The target was an archaeal lipoate–protein ligase, or possibly one domain of it: MTRSGSVKVPDGKLVEVTLTGDERIESARVTGDFFLEPPEARAELEAALEGKPLDVDREALVEAIEAVDAQFIGFDADHLAEATMEAIA

The starting binder was a nanobody of 117 residues: EVQLVESGGGLVQPGGSLRLSCVGSGRISRAAFMGWYRQAPGQEPEFLARIWRSGNLRYADSVKGRFTISRDLAKSTVYLQMDYLKPEDTAVYYCNAHSNRRSTSAWGQGTQVTVSS

Predicted structure:
Amino acid sequence: MTRSGSVKVPDGKLVEVTLTGDERIESARVTGDFFLEPPEARAELEAALEGKPLDVDREALVEAIEAVDAQFIGFDADHLAEATMEAIA
Amino acid sequence: EVQLVESGGGLVQPGGSLRLSCVGSGRISRAAFMGWYRQAPGQEPEFLARIWRSGNLRYADSVKGRFTISRDLAKSTVYLQMDYLKPEDTAVYYCNAHSNRRSTSAWGQGTQVTVSS
């Protein structure tokens, strides 16, 4: 079963999370019209969500997301955490 | 918000060395990266070196082998060791940090490095 969530950032950018898993996030896909530098860090960003229990604390998600070796452009860790919490709700 | 203060600039002869310091006003361990740029008069800012939160490093080709970035998280400080300095290294050197929690960047005021006989 695929779950999804999204957040619209103030300037109209969309951050979307699509994930699967029963008790844990088994796979996650992060999409949207934002940018990452370097762009290949998207996989590391997705990996930061994977393995988390579906009852994960929001702050724990924010900490995992913000630690990725990338510059987030057009969104922040709180935005992605919010989209993820929506998907698992 | 992180505030950054650079120090360690000055006048040095060609072939000499300097160590720049950048002290942060918060836990720099939460920054996604910290790094160094420089700008000579009339030039665009130039990326030099970056240290990611993980400890991974990146250098501009122009300074590889001569410049070394490092950090001391306990002192909230990032360093740039500059060796084999050349006159073309003359510039104002800036430290920066980026945080992904709010997607914000901070810059220091700059420190002048002058390489001249």

The site was an acidic surface spanning target residues E59 to D78, with E37 and P38 alongside. The binder's R30, R53 and R101 formed salt bridges with target E66, its CDR2 loop met target D69, and its CDR3 loop hydrogen-bonded to exposed backbone. Numbering is sequential along each chain, without an antibody scheme. All structures and binding effects came from computation rather than measurement. Each round mutated the best design so far, termed the parent sequence.

## Round 1: R58D and N100D

According to the model, binding fell below that of the parent sequence after R58D and N100D. In CDR2, D58 lost the arginine's marginal contact with target E37. In CDR3, D100 kept hydrogen bonds to the backbone of target F72 and A77 but lost the one to A70, and neighbouring R101 lost its salt bridge to target E66. Added negative charge probably suited this acidic site poorly.

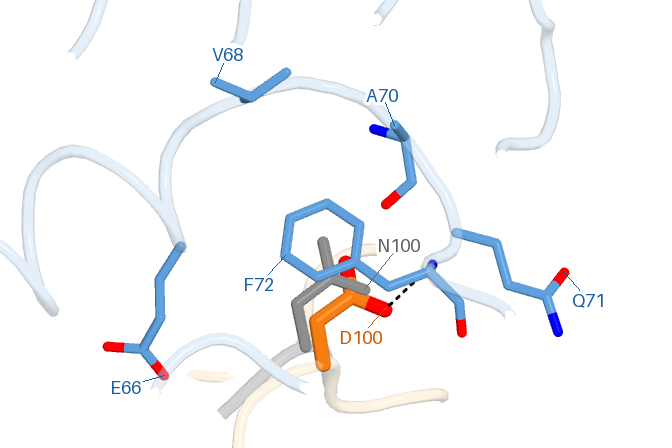
N100D near target E66, A70 and F72, with the old side chain gray, the new one orange and target residues blue. Here and below, any dashes link polar atoms that lie close in one sampled model; a bond that most other predictions lack is treated as absent in the text.

## Round 2: R53V and R101I

The R53V/R101I variant was predicted to bind less tightly than the parent sequence. V53 still lay against target A67 and I101 against target E66, but the arginines' salt bridges to target E59 and E66 were gone. Removing both positive charges at once may have weakened the attraction, though neither mutation could be blamed individually.

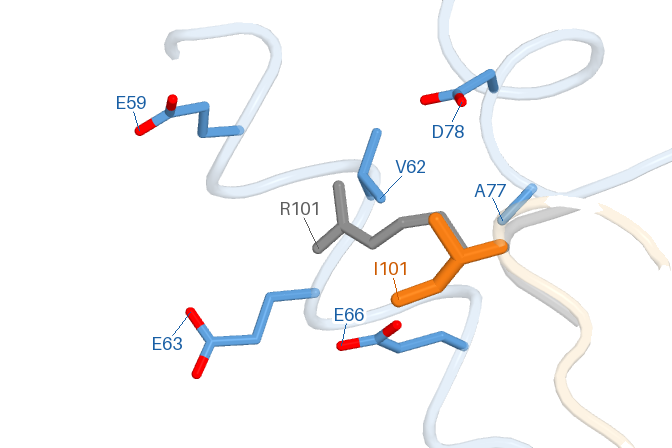
R101I near target E59, V62 and E66.

## Round 3: W52Y and S103N

Next to the parent sequence, the W52Y/S103N variant bound better in the prediction, and both mutations were carried forward. The smaller Y52 still covered target D69 and A70 but no longer reached P38. N103 kept the serine's hydrogen bond to the backbone of target F72 and added one to F75. Binder N100 exchanged its bond to target F72 for bonds to the E66 and V68 backbone, while binder R101 gained a backbone bond with target D78. A better-seated CDR3 was a plausible cause, but the mutations were not tested separately.

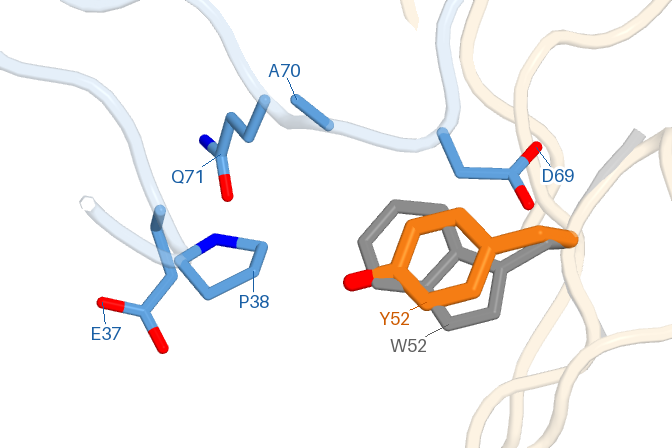
W52Y near target P38, D69 and A70.

## Round 4: S54T and N100G

Modelled binding dropped sharply from the parent level after S54T and N100G, and the binder could not be placed reliably. S54 had hydrogen-bonded to target D69, and N100 to the backbone of target E66, V68 and A70. Threonine retains a hydroxyl, whereas glycine discards the whole side chain, making N100G the likelier cause.

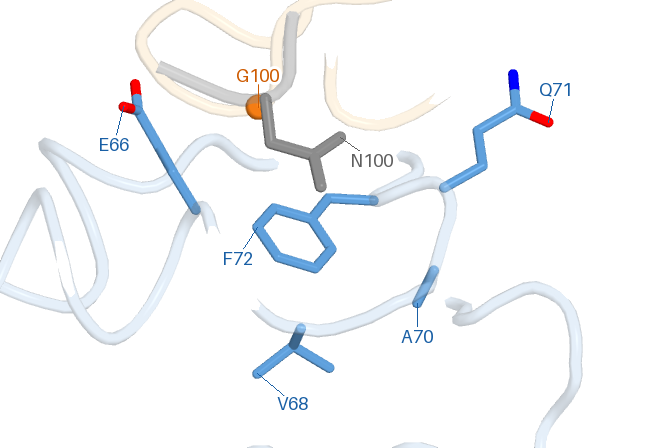
N100G near target E66, V68, A70 and F72.

## Round 5: N100D and R101K

The N100D/R101K variant was expected to bind far less tightly than the parent sequence, and its position was uncertain. Unlike asparagine, the aspartate side chain cannot donate hydrogen bonds to backbone carbonyls, and here it would have put negative charge beside target E66. Lysine preserved the charge with which R101 had engaged target E59 and E66, so its share of the loss was unclear.

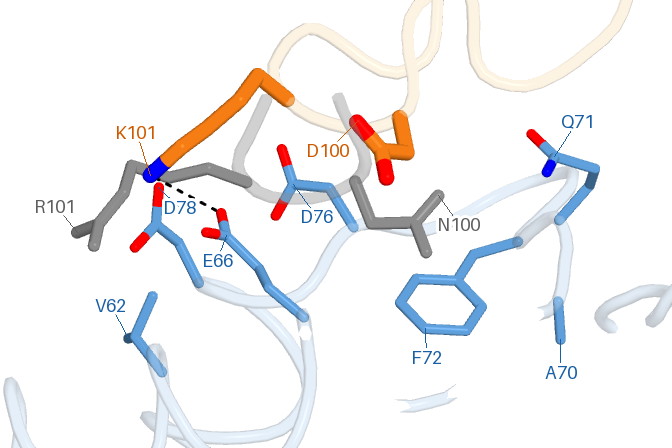
R101K and N100D near target E66, F72 and D78.

## Round 6: R101L and R102Y

Compared with the parent sequence, the R101L/R102Y variant was computed to bind about equally well, and it was not retained. R101 had formed salt bridges with target E59 and E66, and R102 with target D78; both replacements simply rested against D78. These bridges apparently contributed little net benefit, perhaps because water competes for exposed charges, or the new contacts compensated.

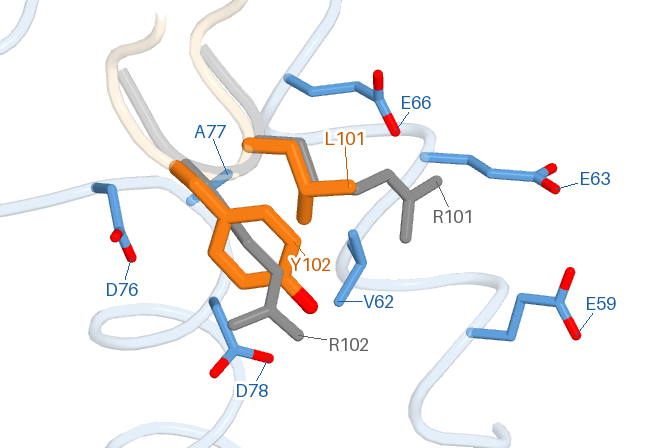
R101L and R102Y near target E59, E66 and D78.

## Round 7: R50K and Y52I

In the model, R50K and Y52I sent binding far below that of the parent sequence, leaving no dependable binding geometry. Within CDR2, R50 had only grazed target Q71, whereas Y52 had covered target D69 and A70. Branched isoleucine may have been a poor substitute for a flat ring, although the lysine could also have contributed.

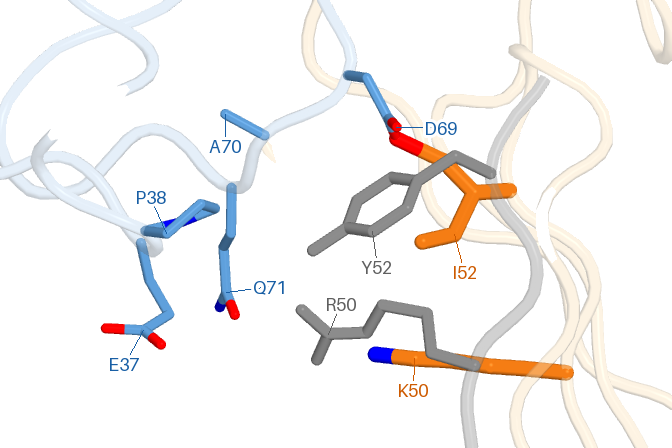
Y52I and R50K near target D69, A70 and Q71.

## Round 8: Y52Q and N100R

The Y52Q/N100R variant was predicted to bind much more weakly than the parent sequence and could not be positioned with confidence. Glutamine removed the ring lying over target D69 and A70. Arginine complemented the site's charge but was probably too long for the space asparagine had occupied between target E66 and F72.

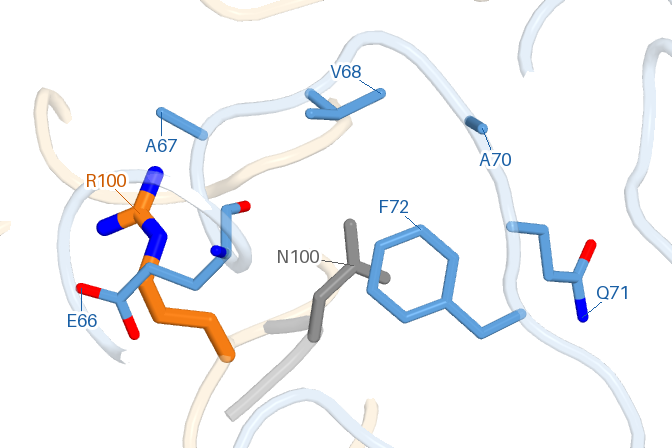
N100R, laid onto the earlier design's pose, near target E66, A70 and F72.

## Round 9: S54T

Beside the parent sequence, the S54T variant bound worse in the model. T54 kept the hydrogen bond to target D69 and pressed more closely against that residue. The contacts did not explain the loss, though the extra methyl group may have crowded the aspartate. The milder decline suggested that N100G had contributed substantially in round 4.

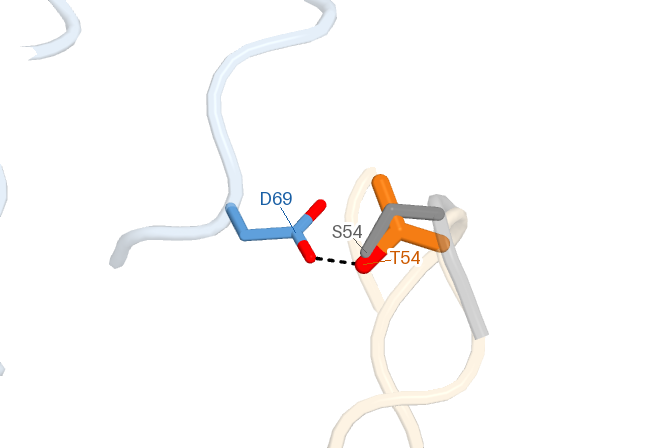
S54T beside target D69.

## Round 10: Y52N and N100Y

Computed binding fell steeply relative to the parent sequence after Y52N and N100Y, and no reliable complex emerged. Position 52 lost its aromatic cover over target D69 and A70, while position 100 received a bulky ring where a small amide had bonded to target backbone. Either change could have dislodged the binder.

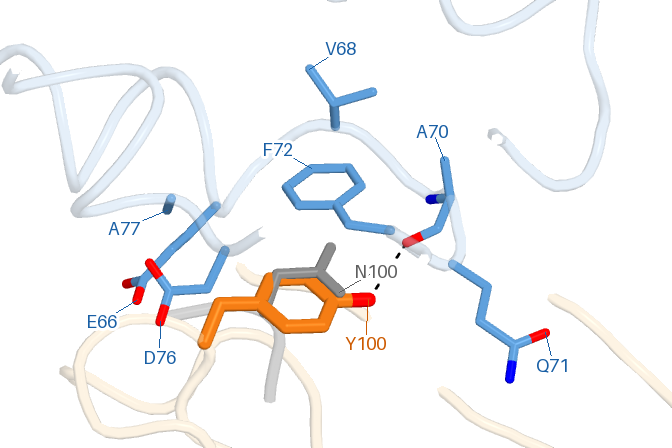
N100Y near target E66, A70, F72 and A77.

## Round 11: R30K and N103R

The R30K/N103R variant was expected to bind less tightly than the parent sequence. In CDR1, the salt bridge from position 30 moved from target E66 to E63. R103 lay along target G74 to D76, keeping the backbone hydrogen bond to F75 but losing that to F72. Binder N100 lost its bonds to target E66 and V68 and regained one to F72. New salt bridges from binder R53 and R101 apparently did not offset these rearrangements.

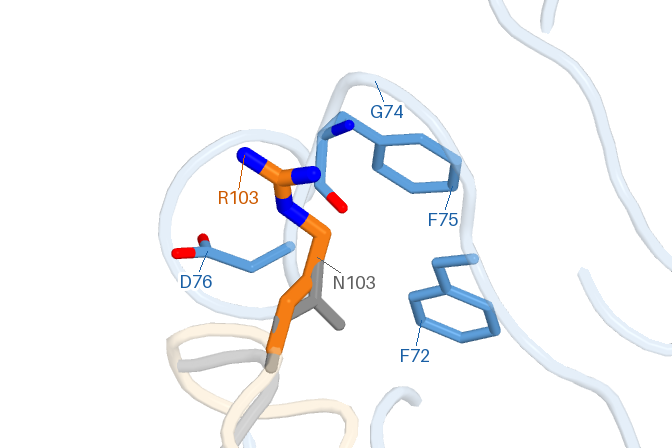
N103R near target F72, G74, F75 and D76.

## Round 12: N100Y

Against the parent sequence, the N100Y variant bound far worse in the prediction, with no trustworthy placement. This single mutation showed that replacing N100 could suffice to disrupt the modelled interface. Tyrosine presumably could neither fit between target E66 and F72 nor reproduce the amide's backbone hydrogen bonds. The effect of Y52N in round 10 therefore remained unknown.

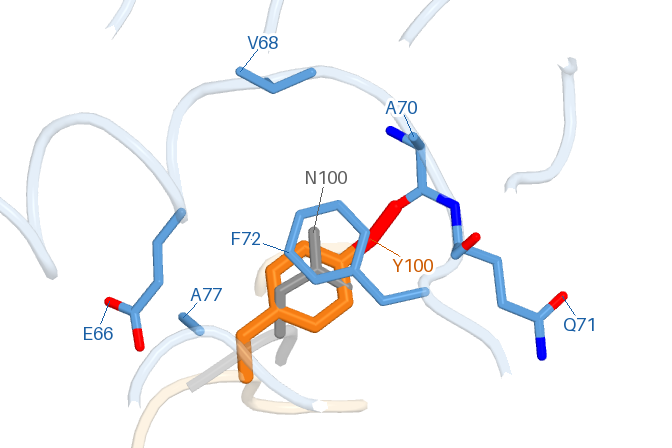
N100Y near target E66, V68, A70 and F72.

## Round 13: R102S

Predicted binding stayed near the parent level after R102S, which was not kept. The salt bridge to target D78 gave way to a faint contact with target D76, and binder R101 lost its backbone bond to D78. As in round 6, the charge at position 102 appeared dispensable.

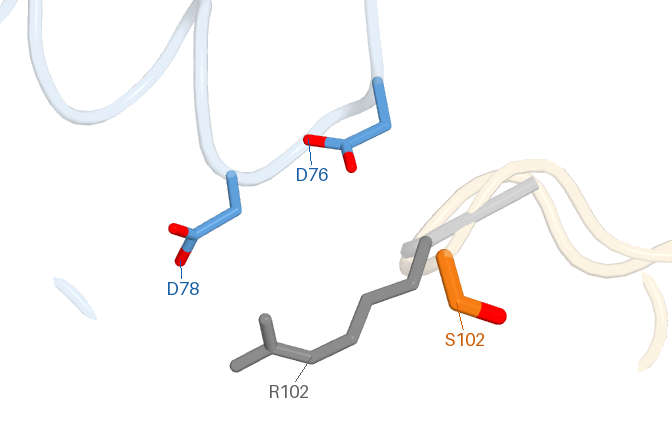
R102S near target D76 and D78.

## Round 14: F33D and S54P

The F33D/S54P variant was computed to bind far less tightly than the parent sequence, and its orientation was unresolved. Aspartate replaced the CDR1 ring that had rested on target Q71 with a charge likely to be repelled by the site. Proline removed the hydroxyl available to target D69 and may have distorted CDR2.

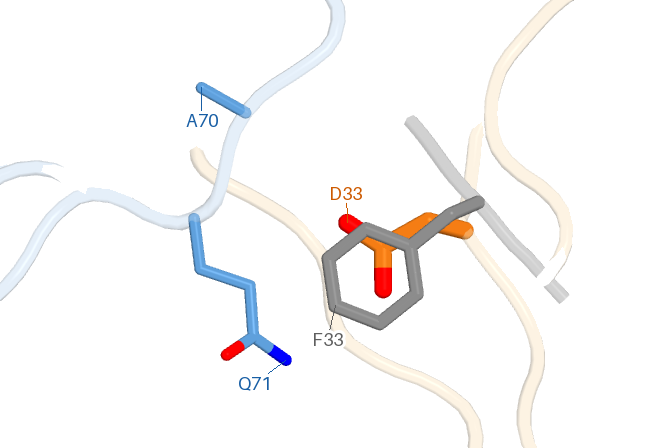
F33D near target A70 and Q71.

## Round 15: R53S

Relative to the parent sequence, the R53S variant was modelled to bind about as well and was not adopted. In this parent, R53 had leaned on target A67 without its original salt bridge to E66. Serine merely brushed target A67 and D69, suggesting that the long side chain had added little.

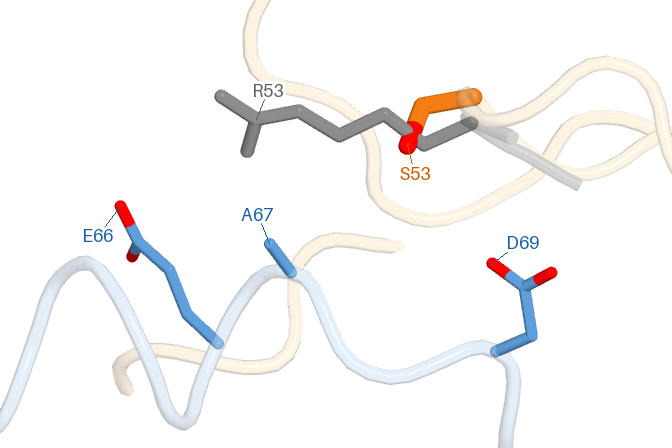
R53S near target E66, A67 and D69.

## Round 16: A32S

According to the model, binding rose above that of the parent sequence after A32S, which was carried forward. In CDR1, alanine had only skimmed target E66, V68 and A70, whereas serine hydrogen-bonded to the E66 backbone. Binder R53 also regained its salt bridge to target E66, although binder N100 lost its bond to target V68. The small hydroxyl probably satisfied a backbone group without crowding the interface.

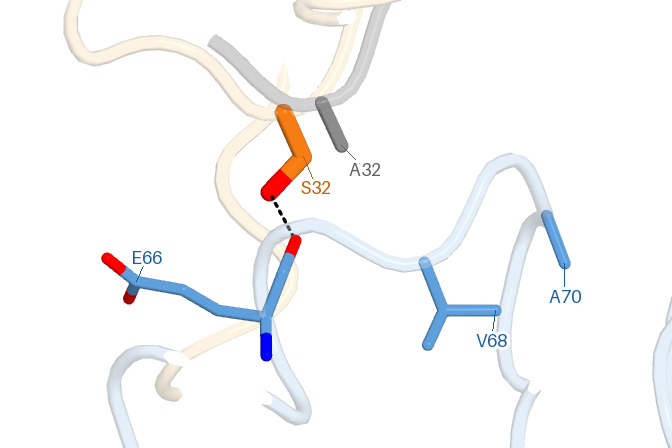
A32S near target E66, V68 and A70.

## Round 17: S32A and Y52F

The S32A/Y52F variant was predicted to bind less tightly than the parent sequence. Restoring alanine removed the hydrogen bond to the backbone of target E66. F52 still covered target D69 and A70, but binder R50 lost a hydrogen bond to target Q71. Given round 16, the reversion could have explained the decline, leaving the value of the tyrosine hydroxyl unsettled.

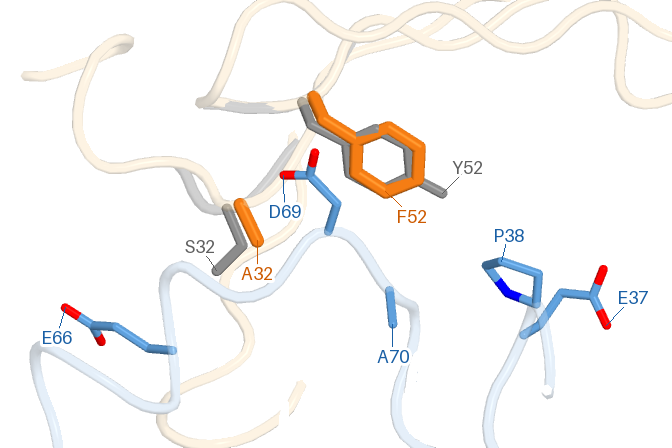
Y52F and S32A near target E66, D69 and A70.

## The final design and the target's preferences

The best design came from round 16 and carried A32S, W52Y and S103N. It was confidently placed and predicted to bind far better than the starting nanobody.

Its sequence was: EVQLVESGGGLVQPGGSLRLSCVGSGRISRASFMGWYRQAPGQEPEFLARIYRSGNLRYADSVKGRFTISRDLAKSTVYLQMDYLKPEDTAVYYCNAHSNRRNTSAWGQGTQVTVSS

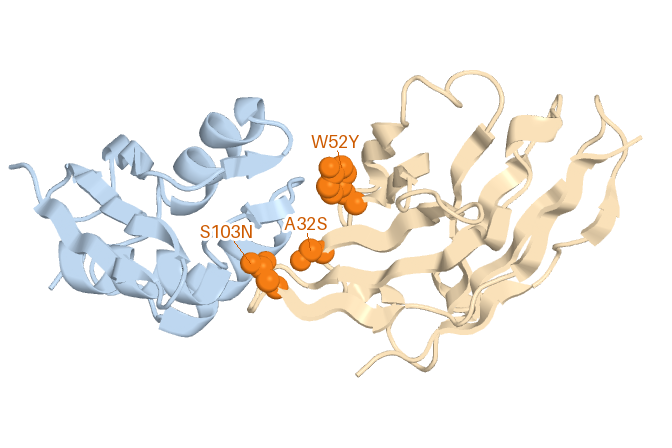
The final complex, with the target pale blue, the binder pale orange and side chains that differ from the start as orange spheres.

The predictions favored compact, neutral polar side chains facing the target's exposed backbone: binder S32 at target E66, N100 at target E66 and A70, and N103 at target F72 and F75. Binder S54 and N56 hydrogen-bonded to target D69, with serine preferred to threonine at position 54. Aromatic rings appeared suitable at binder position 52, over target D69 and A70, and at position 33, against target Q71, although this evidence came only from paired mutations.

Despite the site's acidity, positive charge at binder positions 53, 101 and 102 proved replaceable in some variants. The predictions argued against adding acidic residues, removing the rings and, above all, replacing N100, where every variant tried had weaker modelled binding.